The target is 5-formyltetrahydrofolate cyclo-ligase from Gammaproteobacteria.

Target sequence: MTSRRPIRQSIRQARNALSPQEQNQAAEDLVLQCANDPYIQNAKSIAIYLSVDGEINTSLLIKWCWQQGKSVSLPVIHPFSKGHLLFLQYNQDTPLILNRYQIPEPKLDKTQVVPVNDLDIIITPLVAFDQTGNRLGMGGGYYDRTLVNWHHSQTGPMPIGIAHTCQQVELLPSESWDVPLPKIITPNRIWQW

Starting minibinder: MIIQLPEEMAVLLFDKLLKAYSKDDDKYLHIEIIKNGGYSVSFSGFKFYKDEKGNLYLEALDLSEEKIKELEEIMKEVKEYYEKFYQ

Structure prediction before any mutation:
Amino acid sequence: MTSRRPIRQSIRQARNALSPQEQNQAAEDLVLQCANDPYIQNAKSIAIYLSVDGEINTSLLIKWCWQQGKSVSLPVIHPFSKGHLLFLQYNQDTPLILNRYQIPEPKLDKTQVVPVNDLDIIITPLVAFDQTGNRLGMGGGYYDRTLVNWHHSQTGPMPIGIAHTCQQVELLPSESWDVPLPKIITPNRIWQW
Amino acid sequence: MIIQLPEEMAVLLFDKLLKAYSKDDDKYLHIEIIKNGGYSVSFSGFKFYKDEKGNLYLEALDLSEEKIKELEEIMKEVKEYYEKFYQ
């Protein structure tokens, strides 16, 4: 597996081939794994994306976070900086609107904006990862630029990836546009580097 | 005033201004789509936008003297942080 494009395509196909029952079980098992992670246990403010394209369903994790009294924020594309994210607090009654890509996102209420440095954890999407901690993202670099403080000084929110078990590959090339992740959680394992 | 900013500095400044003025009367951001798919976004008398060349600006017109002083203090903090971590 030396080319990244076939890897991305193969993983997306495998992820989208999971049955509804497999997706539900993976989502439940993901919550159990996250509940056992000390960083997630201690976090008070967590950013979590809404799943698309066969990604592991995050709705149960979000509900679990609310039940634990944690503040949850949703990422949206920053309005004037295409490579950055803005984070809006997400509650059960937060109105969602469809953006131009037909993806639900919160209405841009400035009283609900959470500065990046007020987050404890940013749950970070990925397409593939390997046993050495390399990862392949969707492209665009949205999370990479937002997480610059973690890379420079290990301040600001800790990035933690989540993925289906089928998103693990044998080896990815070490060159990557994407921010390296200290931790990735799958339904069956917490990966830490 | 109209100030051209490095993009990362503008993002930091935007976040700090949102926090500082989060309790103003108008709680929503005002967004206009500009040519070539970019956005301008405004709130509380501040407007962030890119021109056609991709240069990023903060426009802050008709602010009170008190609000200008607050902006200058916040900009100083952001500039010091930016120089420490991005240069």

Every structure here, and every gain, loss or tie, is computed rather than measured.

The first step is F14L/L18V/Y81H. Binder Phe14 and Leu18 sit on the first helix, Phe14 against target His78, Pro79, Phe80 and Leu86, and Leu18 against Lys110 and Val113. Tyr81, on the second helix, hydrogen-bonds to target Asn149. The mutant likely ranks alongside the starting design, which remains the reference (the best design so far). Val18 keeps its partners, but Leu14 reaches only Phe80 and His81 finds no steady contact, so the contacts don't explain the tie.

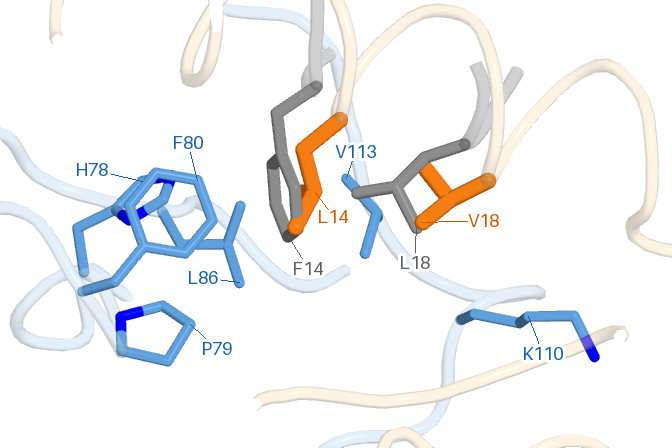
F14L and L18V near target His78, Phe80, Leu86 and Val113, with old side chains gray, new ones orange and target residues blue. Only one of the repeated predictions is pictured each time, with dashes for its possible hydrogen bonds; the text counts only contacts that most of the models share.

Next, L18V/Y39F pairs the same change beside target Lys110 and Val113 with one on the third strand, where Tyr39 grazes target Pro79 and Arg100. The binder appears, in the model, to bind just as tightly, so neither is kept. Phe39 settles against Pro79 and Phe80, and Val18 again holds its partners, suggesting that leucine's length is dispensable.

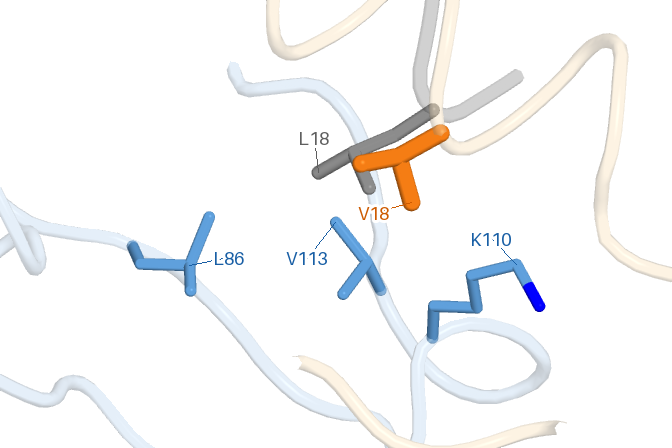
L18V beside target Leu86, Lys110 and Val113.

L18A/D26G/K50R shortens Leu18 further, removes the side chain of Asp26, a loop residue with a backbone hydrogen bond to target Lys110, and replaces Lys50, which brushes Phe80 from the fourth strand. With these in place, the binder is predicted to outperform the reference and replaces it. Ala18 touches only Val113, Gly26 barely meets Lys110, and Arg50 hydrogen-bonds to Phe80's backbone. Binder Asp15 also gains His78 and Pro115 as partners. Alanine may let the helix sit closer while arginine adds an anchor, but their effects can't be separated.

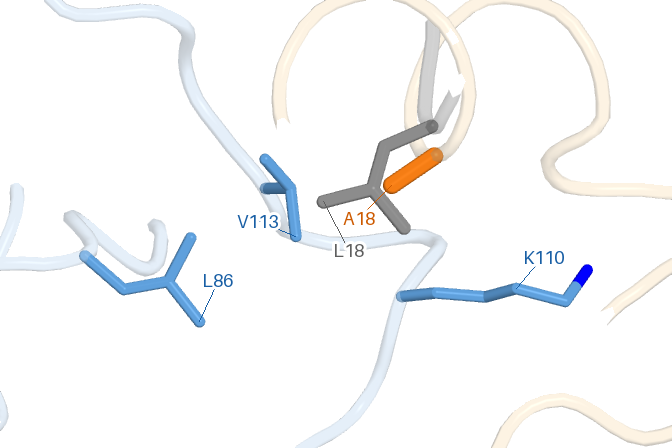
L18A beside target Leu86, Lys110 and Val113.

F14W/G26F/F43W enlarges Phe14 in the target's His78 patch, Gly26 near Lys110, and Phe43, a strand residue resting on that lysine. This binder is predicted to fall far short of the reference and is dropped. The model gives no reliable bound arrangement, so there are no contacts to read. Crowding is plausible, though no single mutation can be blamed.

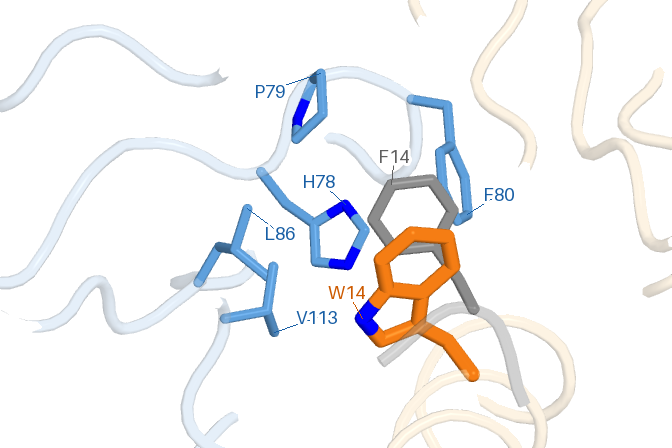
F14W with target His78, Pro79, Phe80, Leu86 and Val113.

D15E lengthens a first-helix acid that hydrogen-bonds to target His78 and lies against Pro115. Introduced into the reference, it produces a predicted gain in binding and is kept. Glu15 stays on Pro115 but trades His78 for the backbone of Val116. The extra methylene probably lets the carboxylate reach a backbone NH, a good partner because it moves little.

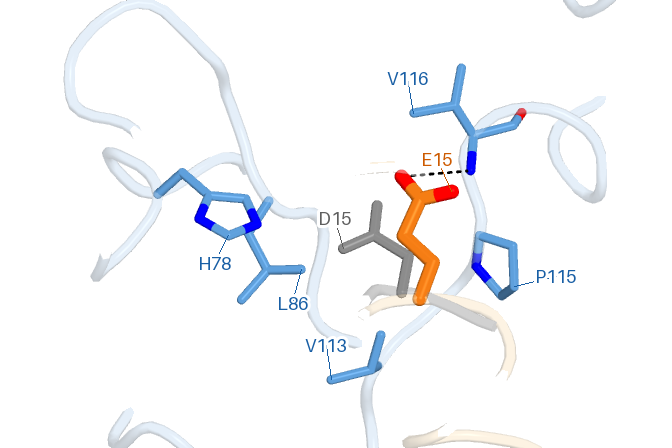
D15E among target His78, Pro115 and Val116.

L29F/Y39V comes next. Binder Leu29, in the loop, lies against target Leu108 and Lys110 and shares a backbone hydrogen bond with Leu108, while Tyr39 skims Pro79. The mutant likely ranks above the reference, and both mutations carry forward. Phe29 loses that hydrogen bond but extends its packing to Val113, and neighboring Tyr28 picks up Leu108. Val39 remains marginal. Better filling of this nonpolar patch is a reasonable guess, although Phe29 isn't tested alone.

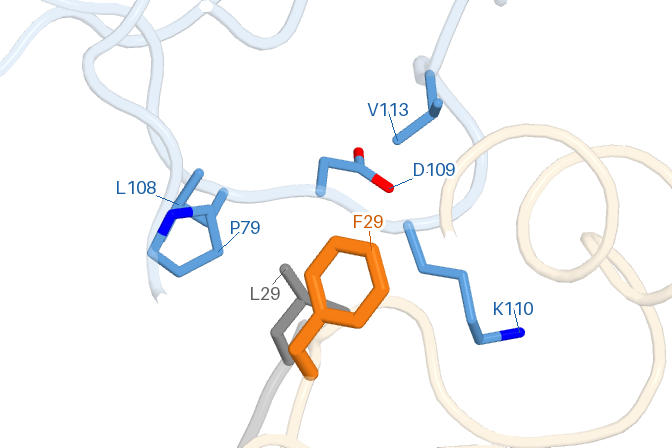
L29F with target Leu108, Asp109, Lys110 and Val113.

V39F/F48Y changes two strand residues: Val39, just within reach of target Pro79 and Phe80, and Phe48, which rests on Phe80. Predicted binding is just as tight, and the reference stands. Both new rings contact Phe80, which may already be covered well enough that more aromatic surface adds little.

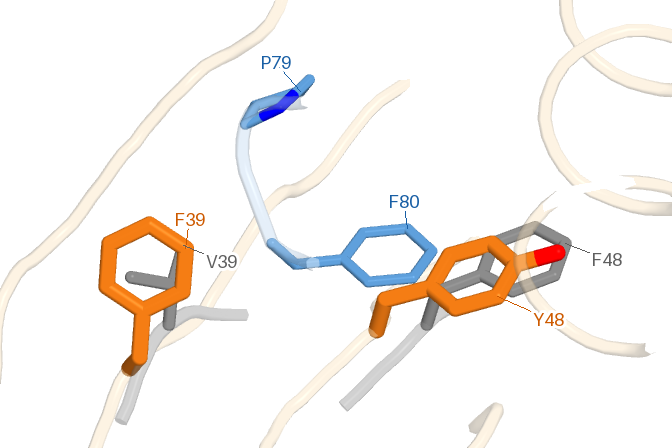
V39F and F48Y around target Pro79 and Phe80.

F85H alters a ring near the binder's C-terminus that leans on target Ser153. With it in place, the binder is expected to match the reference, so it is set aside. His85 lies against Asn149 and Thr155 instead. This polar edge seems to accept either ring.

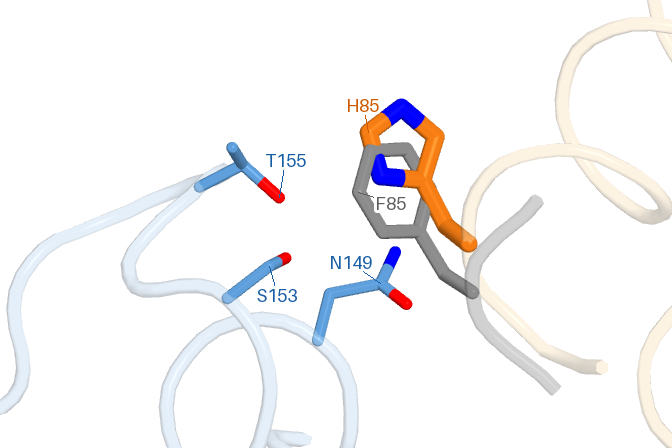
F85H near target Asn149, Ser153 and Thr155.

V39I adds a carbon to the valine at the fringe of target Pro79 and Phe80. The resulting binder ties with the reference in predicted binding and isn't kept. Ile39 only grazes Pro79, consistent with a peripheral position that tolerates several hydrophobic side chains.

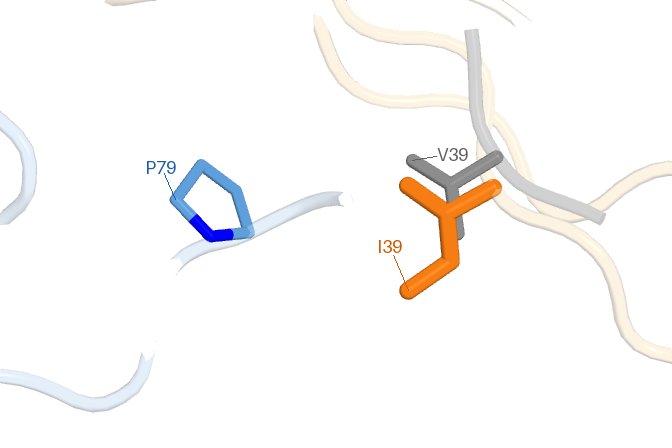
V39I beside target Pro79.

K16Q/Y49V replaces Lys16 on the first helix and Tyr49 on the fourth strand, neither in steady contact with the target. The pair produces a computed gain in binding, giving a new reference. Gln16 rests on target Pro115, binder Glu7 gains packing on Ser81 and His84, and Val49 stays off the interface. The new packing may help, or valine, which favors strands, may steady the fold.

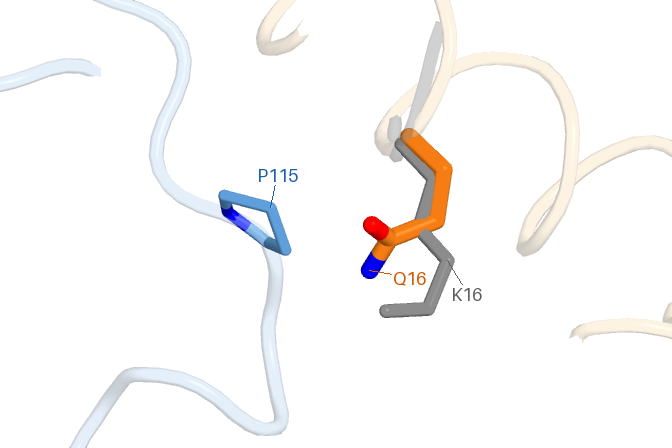
K16Q beside target Pro115.

F14Y adds a hydroxyl to the ring sitting against target His78, Phe80 and Leu86. The binder likely ranks below the reference, so Phe14 stays. Tyr14 has the same partners, but binder Glu8 loses its salt bridge to Arg145 and Gln16 leaves Pro115. The hydroxyl may be costly to bury here and may nudge the helix, a problem the smaller, nonpolar leucine wouldn't pose.

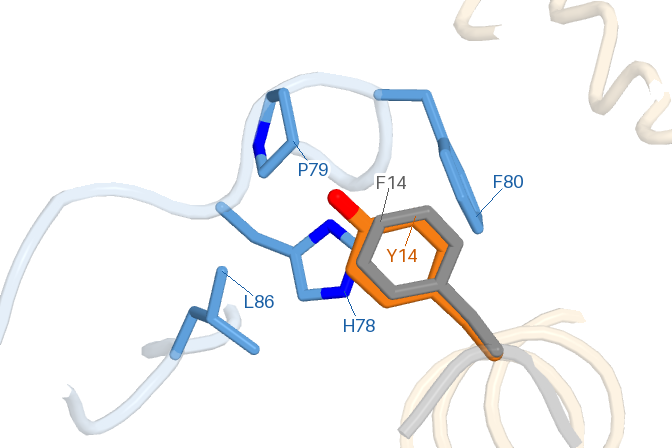
F14Y with target His78, Pro79, Phe80 and Leu86.

E15W swaps out the glutamate that lies on target Pro115 and hydrogen-bonds to Val116's backbone. In the model, the binder appears to bind far less tightly, and the mutation is discarded. Trp15 touches Val116 without the hydrogen bond, while binder Glu8, Val11 and Gln16 lose Arg145, His78 and Pro115, respectively. The indole can't accept a hydrogen bond as a carboxylate does, and its bulk probably displaces the helix.

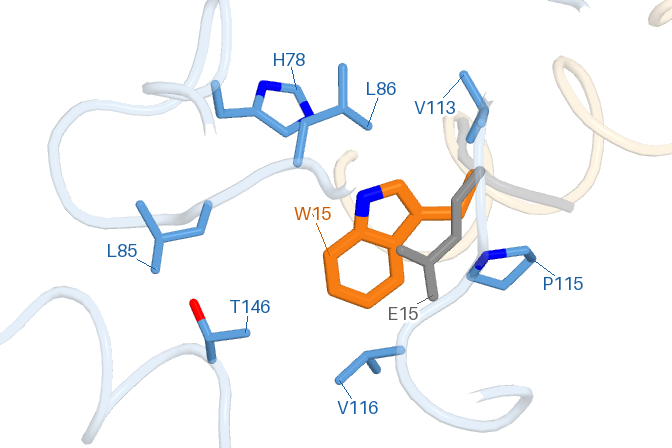
E15W among target His78, Leu86, Pro115 and Val116.

E7V/K27Y removes two charges. Glu7, early in the first helix, hydrogen-bonds to target Ser81 and touches His84. Lys27, in the loop, forms a salt bridge with Asp109 and a backbone hydrogen bond with Lys110. With both mutations in place, the binder is predicted to underperform the reference, and they are dropped. Val7 hardly reaches its neighbors, and Tyr27 keeps the backbone bond but exchanges Asp109 for packing on Thr111. Binder Glu8 again loses Arg145. The missing polar pairings are the likely cost, though their shares are unknown.

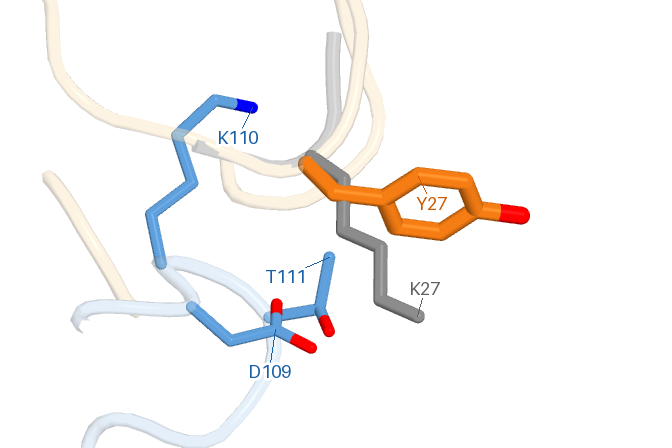
K27Y near target Asp109, Lys110 and Thr111.

I33E/F85H combines a change at Ile33, on the second strand with no steady target contact, with one at Phe85, now against target Thr155. This binder matches the reference in predicted binding and isn't adopted. Glu33 finds no partner, and His85 touches Ser153 and Thr155. Neither position seems to matter much for recognition.

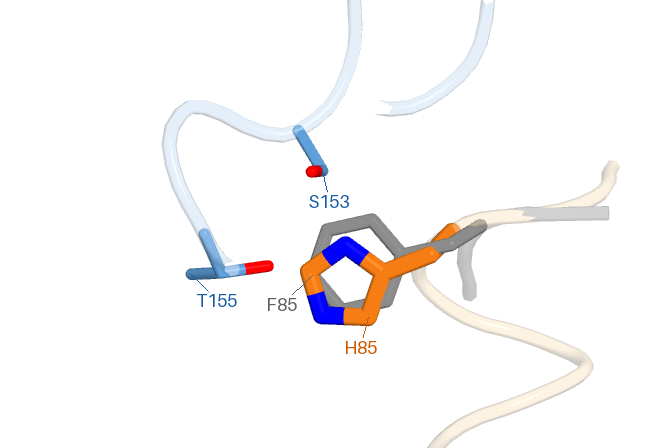
F85H beside target Ser153 and Thr155.

I68F replaces a second-helix residue that has no lasting contact with the target. It produces no net change in predicted binding and is left out. Phe68 doesn't engage the target either, which probably explains the tie.

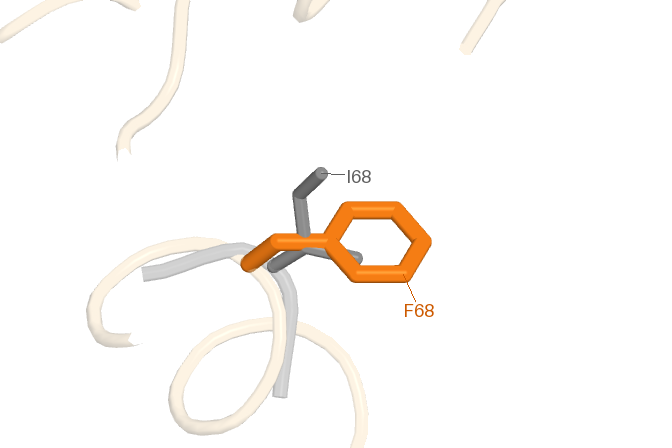
I68F, with no target residue close enough to draw.

F85H now returns alone, with Phe85 still on target Thr155. The binder likely ranks alongside the reference, which is retained. His85 keeps that contact, again suggesting a permissive edge. Binder Gln16 loses Pro115 at no evident cost, so that contact may not be essential.

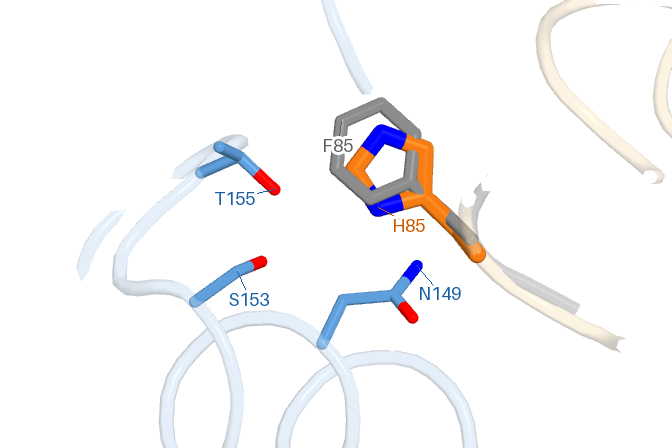
F85H with target Asn149, Ser153 and Thr155.

S22A/K47R changes Ser22, a loop residue with a backbone hydrogen bond to target Lys110, and Lys47, a strand residue without a steady partner. The modelled binder appears to bind just as tightly, so neither is kept. Arg47 makes no lasting contact, and Ala22 preserves the hydrogen bond, as expected when the main chain supplies it.

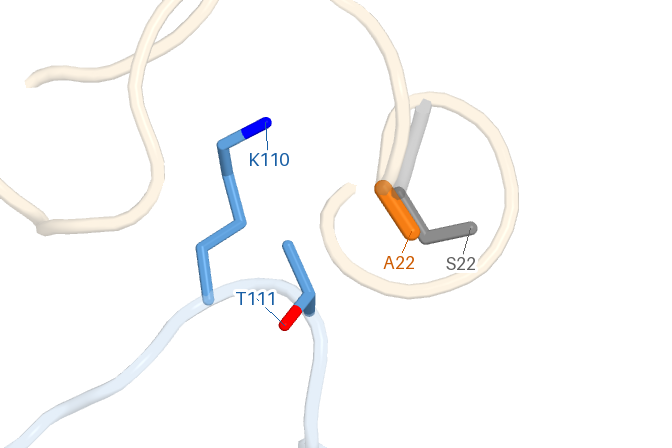
S22A near target Lys110 and Thr111.

The best design overall is the one reached with K16Q/Y49V, carrying D15E/K16Q/L18A/D26G/L29F/Y39V/Y49V/K50R. It is predicted to bind far better than the start, with a confidently modelled interface.

Final sequence: MIIQLPEEMAVLLFEQLAKAYSKDDGKYFHIEIIKNGGVSVSFSGFKFVRDEKGNLYLEALDLSEEKIKELEEIMKEVKEYYEKFYQ

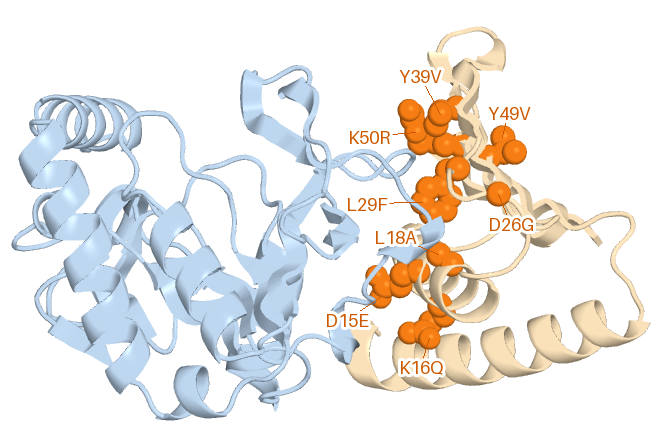
The final complex, with the target pale blue, the binder pale orange and side chains that differ from the start as orange spheres.

For this target, the predictions favor a nonpolar cradle around its Phe80, built from binder Ala10, Phe14, Val41, Phe48 and Leu56, with Arg50 bonding to the target backbone. Position 14 suits phenylalanine and seems to tolerate leucine. Position 15 does best with glutamate, which reaches target Val116's backbone. Around target Leu108, Lys110 and Val113, the favored design combines a small residue at 18, an aromatic at 29 and a loop whose main chain hydrogen-bonds to Lys110.

The predictions also favor keeping binder Glu7 on target Ser81 and Lys27 on Asp109, within a polar rim that also pairs Glu8 with Arg145 and Lys19 with Asp118. They disfavor a hydroxyl at 14, tryptophan at 15, and enlarging 14, 26 and 43 together. The substitutions tried at 33, 47, 68 and 85, and extra bulk at 39, make little predicted difference.